Client: The binder covers a surface of strands, loops and helix edges on the bacterial glycine cleavage system H protein, where acidic side chains lie beside small hydrophobic patches.

The target sequence is: MPSPDDRRYLESHEWHKPEGDLITIGLSQFAVDELADVTYVEFTQAEGAIKAGESFGEIESVKATSDLYCGVDGTIVETNQQVIDNPALVNEDPFGSGWLIRVKPDAADAVEKLMAAEDYDKQAEG

The starting minibinder is: GRRFRFFEDFDEDDVNSPEGRLRIIIRLIRVIRELLPIRRILKRLLRRSRRNKRYIRKKIRITEIRIRVRRRVLVRYIRKYLQ

Backbone model:
Amino acid sequence: MPSPDDRRYLESHEWHKPEGDLITIGLSQFAVDELADVTYVEFTQAEGAIKAGESFGEIESVKATSDLYCGVDGTIVETNQQVIDNPALVNEDPFGSGWLIRVKPDAADAVEKLMAAEDYDKQAEG
Amino acid sequence: GRRFRFFEDFDEDDVNSPEGRLRIIIRLIRVIRELLPIRRILKRLLRRSRRNKRYIRKKIRITEIRIRVRRRVLVRYIRKYLQ
Repeated sequence: MPSPDDRRYLESHEWHKPEGDLITIGLSQFAVDELADVTYVEFTQAEGAIKAGESFGEIESVKATSDLYCGVDGTIVETNQQVIDNPALVNEDPFGSGWLIRVKPDAADAVEKLMAAEDYDKQAEG
Repeated sequence: GRRFRFFEDFDEDDVNSPEGRLRIIIRLIRVIRELLPIRRILKRLLRRSRRNKRYIRKKIRITEIRIRVRRRVLVRYIRKYLQ
């Protein structure tokens, strides 16, 4: 199943979707498949500055944990409380209701330097 | 690529084997048993704290959510194992 092409990707599997003046960030199907059933998500801050390459939180599943990375410089303006209350949303709808944070980017074109879906799918298949 | 920190003796496909499912069941039980005394300690701190009550209440709620979610997942894995 190809990853959605309306967003850009990190090698660590976080998708970054422009939505108005914000960037929504979540995990790809590849990451969710490797984790299996997600049991908990935690965010380091509800709002505040973040730099590209910096972790914004942690996710745990029945078999693994992982840090969650942001690919852009900006300001976190929202975290998804529904995922904290019901982590299964990450498994059920990783590209939709399973979103994790929203960031106001410092640069309007911040997402353009990230990996397009076709290239991401090739490296993820690997 | 992403570096996942797998729990002891797990691999990517472990959730689909009887052995992997049993390991998941045992670990879920272990984590729930660890979370219960943490909730108890937080409730004691709440009674004694004068300044941090909002923060402590938030931690209690998060801990209770984590117990509830893991119990739900545990029931599902027990059912899969018995099928």

Consultant: The binder meets that surface with an N-terminal loop and two helices. Every structure and effect here is computed, and none rests on a binding measurement. Each design is compared with the parent sequence, meaning the best so far, and substitutions are always in the binder.

Client: R70, in the binder's second helix, packs against and hydrogen-bonds to target T39 and forms a salt bridge with target E60. Which way does predicted affinity move with R70T?

Consultant: Sharply downward. T70 makes no lasting contact, and binder R5 loses a hydrogen bond to target T65. Threonine is probably too short to reach, and it has no charge to offer the glutamate.

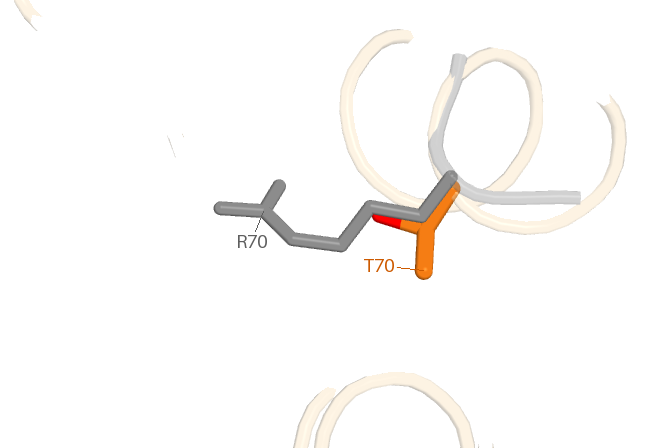
R70T, with the old binder laid onto the new pose and no target residue near enough to draw; close-ups show old side chains in gray, new ones in orange and target residues in blue. Throughout, dashed lines are the polar contacts of just the one model drawn; the description keeps to bonds found in a majority of the models.

Client: I65, in the same helix, rests against target D85. True or false: the I65R design and the parent sequence should bind about equally?

Consultant: False; it is predicted to bind worse. R65 gains a salt bridge with target D85 and a hydrogen bond to the backbone of target I84, but binder R68 and R70 each lose a hydrogen bond. The new pairing may come at its neighbors' expense.

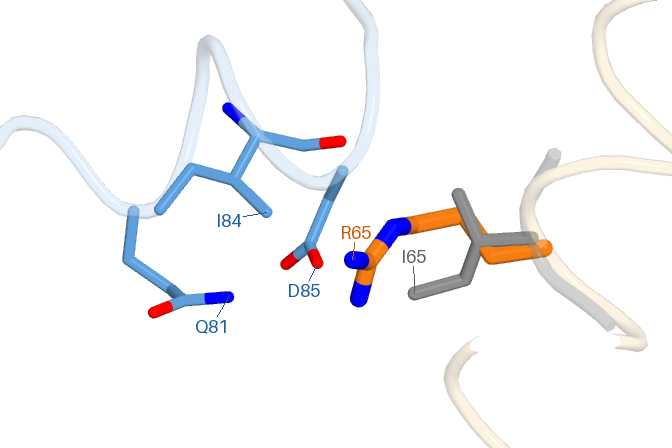
I65R beside target Q81, I84 and D85.

Client: In the binder's loop, R2 engages target S12, H13, E14, S66 and D67, R3 grazes target S66, and E12 hydrogen-bonds through its backbone to target K63. Y77, in the second helix, contacts target D37 and V62. Does R2V+R3Y+E12D+Y77R enhance predicted affinity?

Consultant: No, it is greatly diminished. Y3 settles against target S12 and Y69, but V2 and D12 disengage and R77 hardly reaches the surface. Losses at both ends of the binder probably add up, though none is isolated.

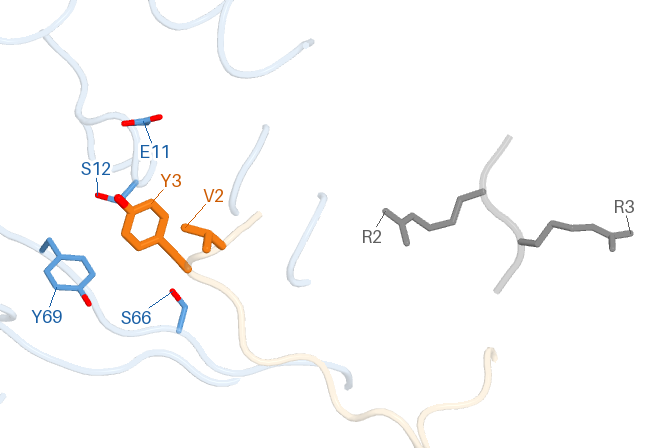
R2V and R3Y near target E11, S12, S66 and Y69, with the old binder laid onto the new pose.

Client: Consider F10Y, at a loop residue that only brushes target V62 and K63. Does it raise, lower or preserve modelled binding?

Consultant: It preserves it. Y10 lies against target K63, but its hydroxyl finds no hydrogen-bond partner there, which may be why little changes. The parent sequence stays.

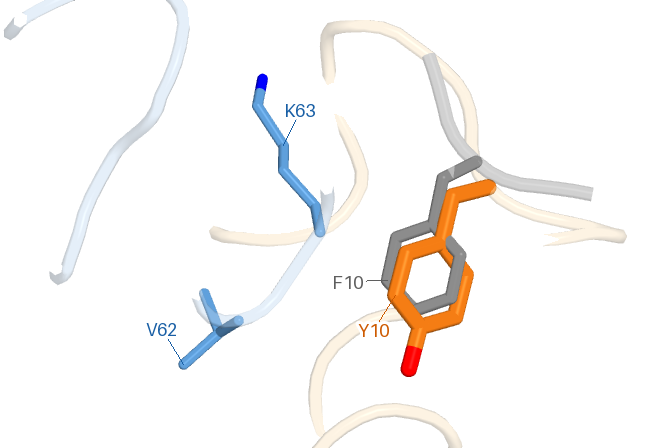
F10Y beside target V62 and K63.

Client: Binder F4 sits against target A31, E34, L35 and S66. Binder F7 lies across target E60 and V62 through T65, with a backbone hydrogen bond to K63. Say we combine F4W+F7M+F10D+Y77K. Gain, loss or no real change?

Consultant: A large predicted loss. W4 keeps the same partners and K77 pairs with target D37, but M7 packs against only target E60 and K63, and D10 stays marginal. Losing the rings at 7 and 77, both of which cover target V62, may contribute.

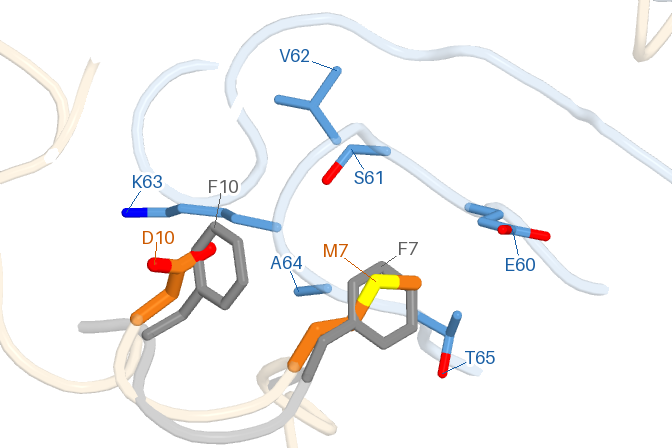
F7M and F10D along target E60 through T65.

Client: In the second helix, R66 leans on target Y40 and K80 skims target D37. Changing these along with the two loop contacts gives R2V+F7Q+R66T+K80Y. Might that design bind more poorly?

Consultant: Yes, far poorer binding is expected. No reliable bound arrangement emerges, so I cannot describe new contacts or blame any one substitution.

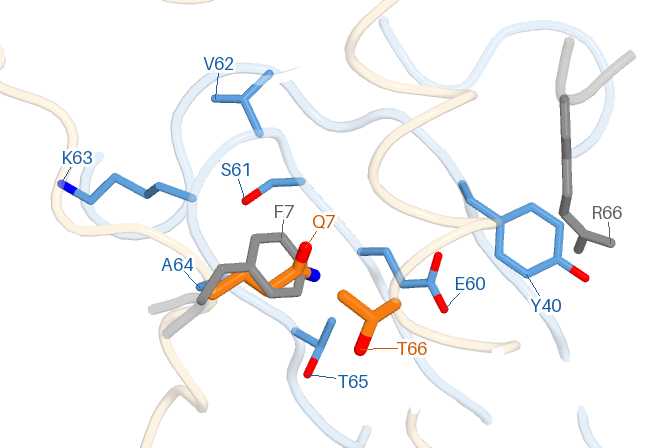
F7Q and R66T with target Y40 and E60 through T65.

Client: Binder R5 forms salt bridges with target E58 and D67 and hydrogen bonds with target T65. R27, in the first helix, pairs with target E60. Where does predicted affinity go with F4L+R5H+F7M+R27E, which also replaces two loop rings?

Consultant: Downward. H5 keeps backbone hydrogen bonds to target T65 but neither salt bridge, E27 makes no stable contact, and L4 and M7 cover less than the rings do. Both weaker packing and less positive charge against an acidic surface could be responsible.

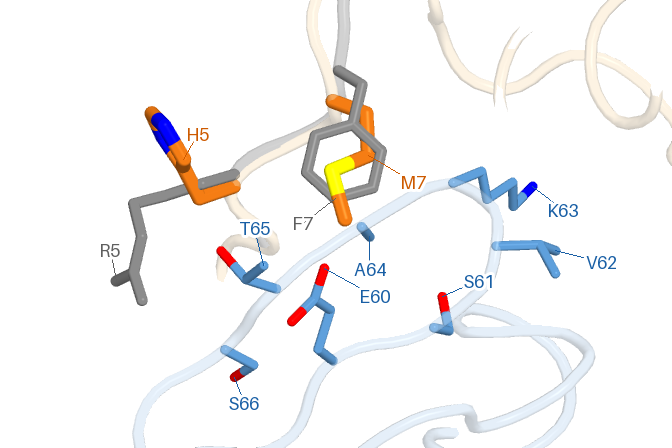
F7M and R5H along target E60 through S66.

Client: R27V alone replaces that partner of target E60. True or false: it should bind about as well as the parent sequence?

Consultant: False; the prediction is worse. V27 only grazes target V62. Binder R66 picks up a salt bridge to target E60 and binder L28 meets target V62, but these apparently do not make up for the long, charged side chain at 27.

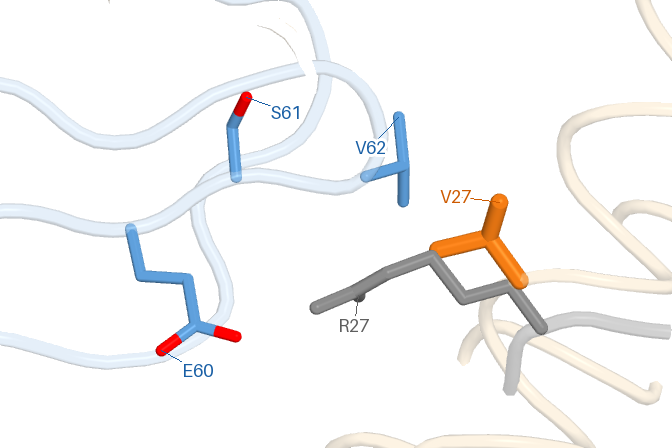
R27V near target E60, S61 and V62.

Client: Binder R2 has a salt bridge to target E14 and hydrogen bonds to target S12, S66 and D67. Does R2F enhance predicted affinity?

Consultant: No, it is comparable, and the parent sequence stays. F2 holds none of those contacts, and binder R70 loses its hydrogen bond to target T39. A new salt bridge from binder R66 to target E42 might compensate, but the contacts do not fully explain this tolerance.

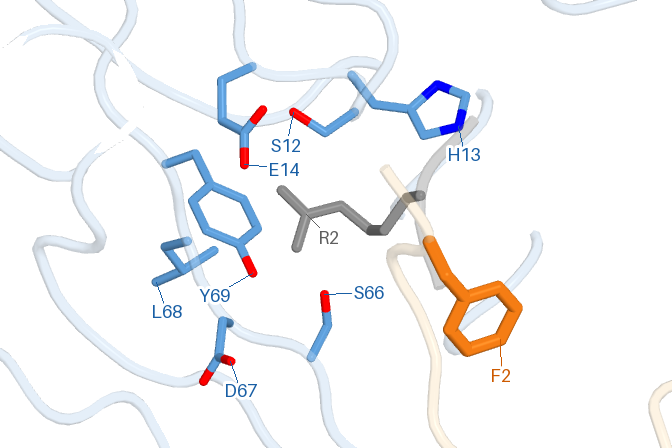
R2F near target S12 through E14 and S66 through Y69.

Client: Consider F4L+F6A+F10I+D13W. Besides the rings at 4 and 10, it replaces F6, which rests on target K63 and A64, and D13, which skims target K63. Is modelled binding raised, lowered or preserved?

Consultant: Lowered. L4 retains only target E34, while A6 and W13 make no persistent contact. I10 does meet target K63, but the smaller side chains at 4 and 6 plausibly give up more packing than it adds.

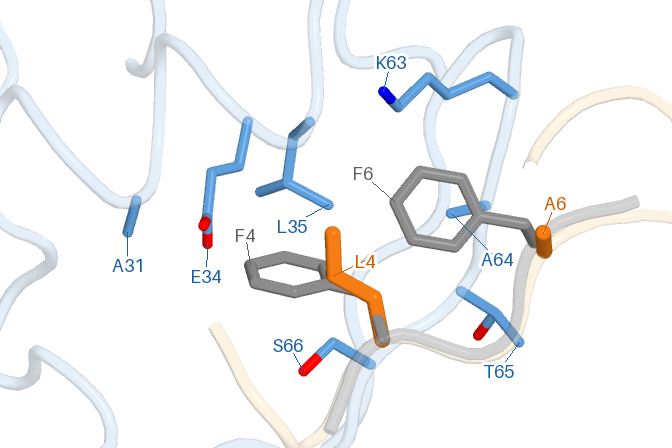
F4L and F6A with target A31, E34, L35 and K63 through S66.

Client: Say we make R2P+R3K+D9G+E12P, all in the loop. R2 holds the patch around target E14, R3 brushes target S66, D9 has no regular partner, and E12 bonds to target K63 while lying near the like-charged target E34. Gain, loss or no real change?

Consultant: A predicted gain, so this becomes the parent sequence. P2 and G9 make no lasting contact, but K3 takes over the old R2 role, pairing with target E14 and hydrogen-bonding to target S12, S66 and D67. P12 keeps the backbone bond without the repulsion, and binder F4 now also reaches target H13. Charge relief and a stiffer loop may both help, though no substitution can take the credit alone.

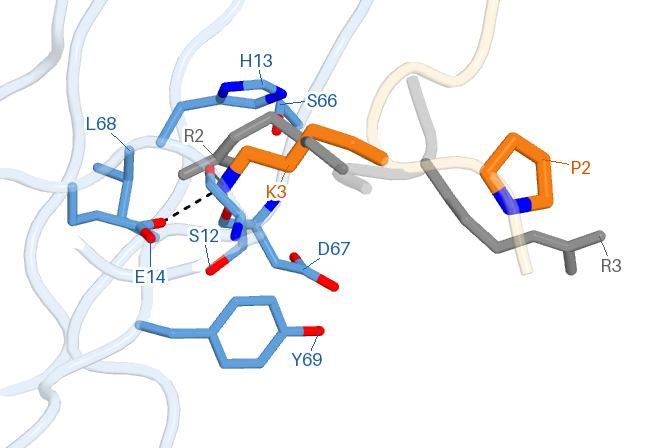
R3K and R2P near target S12 through E14 and S66 through Y69.

Client: Binder P12 has only its backbone hydrogen bond to target K63. Might P12L bind more poorly?

Consultant: No; binding should be similar, and proline stays. L12 keeps that bond and adds packing against target E34, which seems to bring no net benefit.

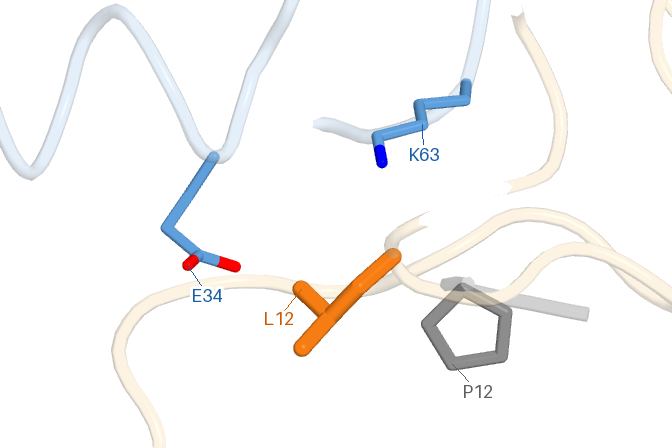
P12L with target E34 and K63.

Client: Along the second helix, R61 forms a salt bridge with target D85, I65 rests on that same aspartate, R70 contacts target T39 and E60, and Y77 contacts target D37 and V62. Which way does predicted affinity move with R61V+I65N+R70M+Y77L?

Consultant: Downward. N65 hydrogen-bonds to the backbone of target I84 and M70 still meets target T39, but both arginines' salt bridges go, and L77 scarcely reaches target D37. This acidic stretch seems to favor charged and hydrogen-bonding partners.

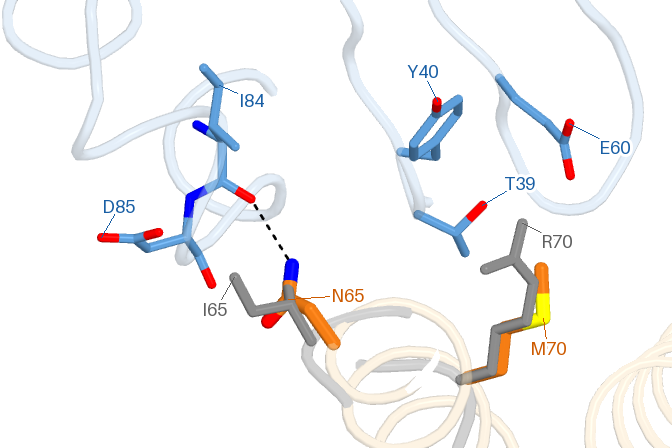
R70M and I65N with target T39, Y40, E60, I84 and D85.

Client: K3S+F4L+F7E+R27Y replaces the lysine paired with target E14, the rings on target L35 and V62, and an arginine paired with target E60. True or false: binding should be about equal?

Consultant: False; it is predicted to be much worse. S3 hardly contacts the target, L4 touches only target A64, and E7 disengages. Y27 offers target E60 a hydrogen bond but no charge. Several anchors weakening together is the likely cause.

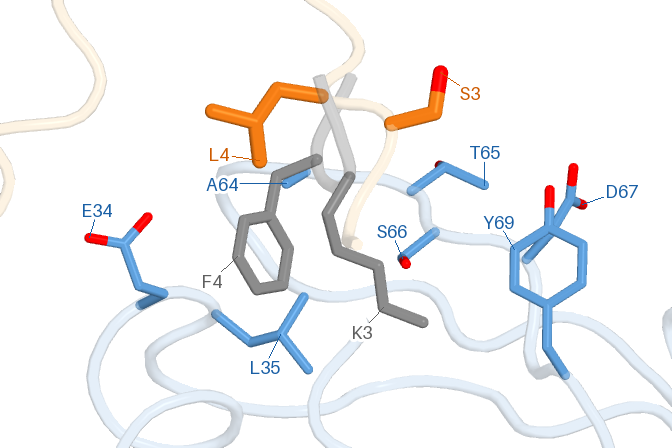
K3S and F4L with target E34, L35, A64 through D67 and Y69.

Client: Binder F7 spans target E60 and V62 through T65. Does F7L by itself enhance predicted affinity?

Consultant: No, it is diminished. L7 keeps the backbone hydrogen bond to target K63 but packs against that residue alone. Hydrophobicity appears insufficient here without the ring's broad, flat face.

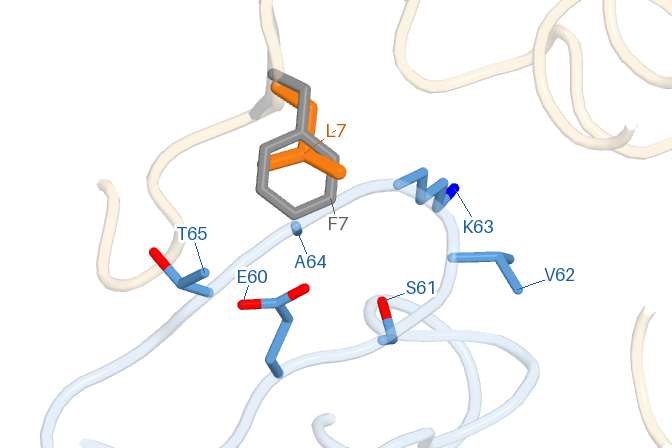
F7L along target E60 through T65.

Client: Consider F4G, at the ring nestled among target H13, A31, E34, L35 and S66. Does it raise, lower or preserve modelled binding?

Consultant: It lowers it greatly. G4 has no stable contact, and neighboring binder K3 loses its links to target S12, H13 and E14. The ring probably both fills this hollow and holds the loop in position.

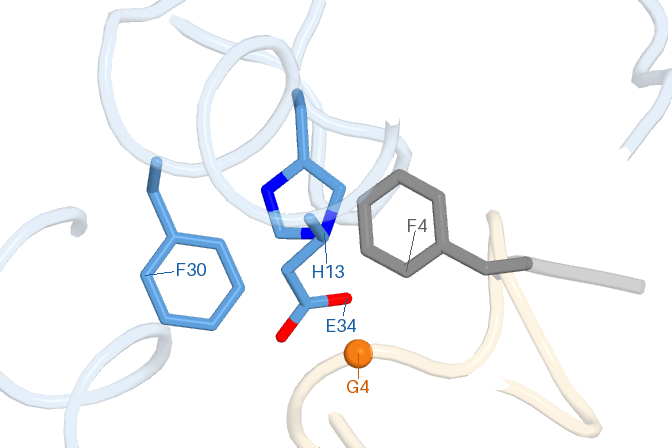
F4G with target H13, F30 and E34, the old binder laid onto the new pose.

Client: V15, in the binder's loop, just skims target A36 and K63. Say we introduce V15D. Gain, loss or no real change?

Consultant: A predicted gain, and it joins the parent sequence. D15 packs against target A36 and forms a salt bridge with target K63. An acid likely suits this spot because it faces a positive charge on an otherwise largely acidic surface.

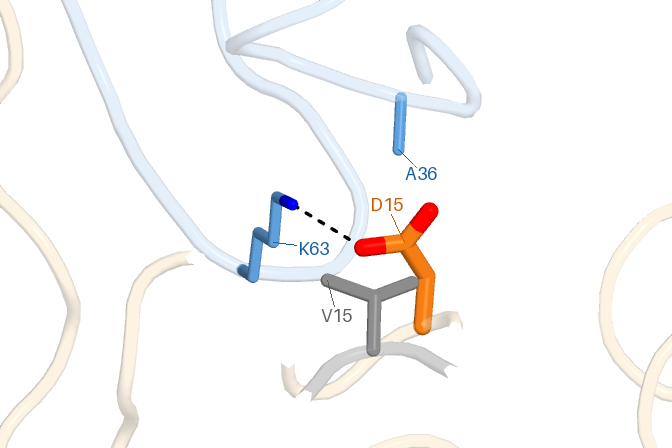
V15D with target A36 and K63.

Client: Binder R27 and R70 both pair with target E60, binder L28 lies against target V62, and binder R66 against target Y40. Might R27K+L28M+R66A+R70P bind more poorly?

Consultant: Yes, much poorer binding is expected. M28 still meets target V62, but K27 makes no salt bridge despite its charge, and A66 and P70 lose touch. Target E60 is left without either partner, and proline may also distort the helix.

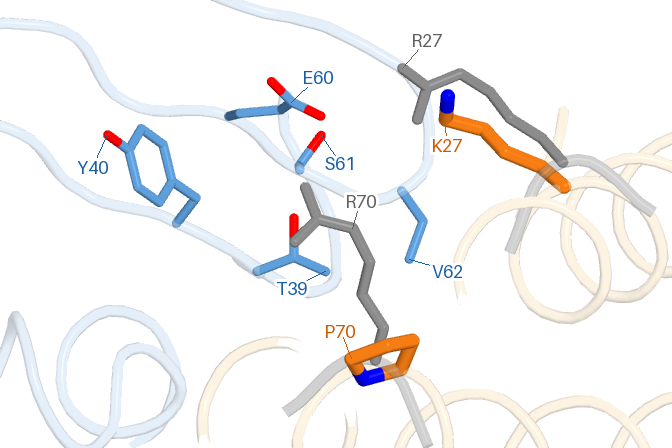
R70P and R27K with target T39, Y40 and E60 through V62.

Client: With D15 in place, binder P12 still bonds through its backbone to target K63. Which way does predicted affinity move with P12L now?

Consultant: Downward. L12 again keeps the bond and packs against target E34, so its contacts do not explain the different outcome. Proline's rigidity might matter more once D15 also holds target K63, but that is conjecture.

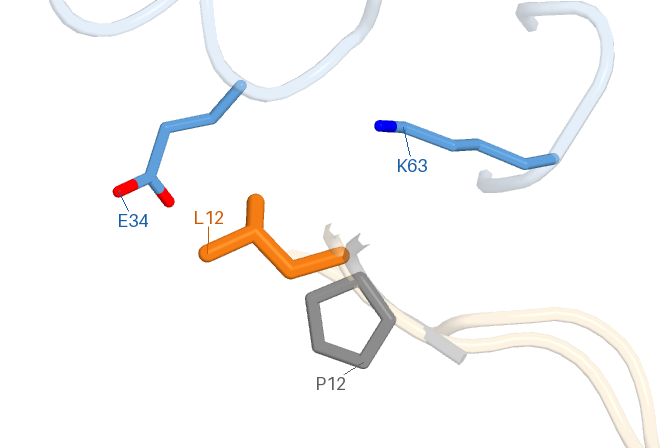
P12L in the D15 parent sequence, with target E34 and K63.

Client: Which design comes out best overall?

Consultant: The one carrying R2P+R3K+D9G+E12P+V15D. It is predicted to bind far better than the starting binder, with a confidently modelled interface.

Its sequence is: GPKFRFFEGFDPDDDNSPEGRLRIIIRLIRVIRELLPIRRILKRLLRRSRRNKRYIRKKIRITEIRIRVRRRVLVRYIRKYLQ

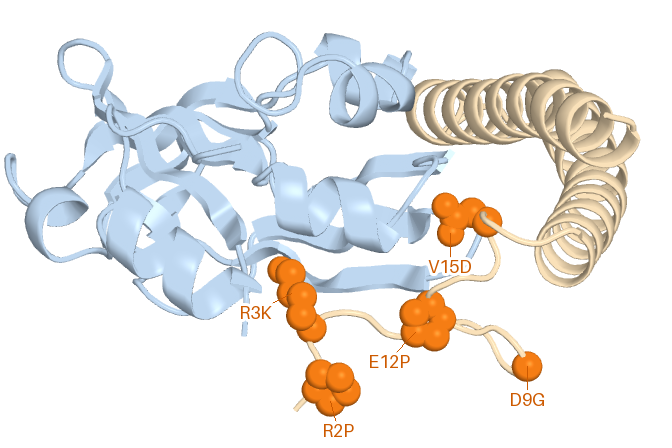
The final complex, with the target in pale blue, the binder in pale orange and side chains that differ from the start as orange spheres.

Client: So what does this target want from a binder?

Consultant: The predictions favor a loop lying along target K63 through S66, anchored by aromatic rings at binder positions 4 and 7. They favor arginines at 27 and 70 facing target E60, and an aspartate at 15 facing target K63. Lysine at 3 for target E14, arginine at 5 for target E58 and D67, and tyrosine at 77 for target D37 also look useful, though they change only in combinations. Proline is the safer choice at 12, while positions 2 and 10 show some tolerance.

The predictions argue against shrinking the anchoring rings, removing the charges around target E60, or putting arginine at 65, where a new salt bridge comes with lost contacts nearby.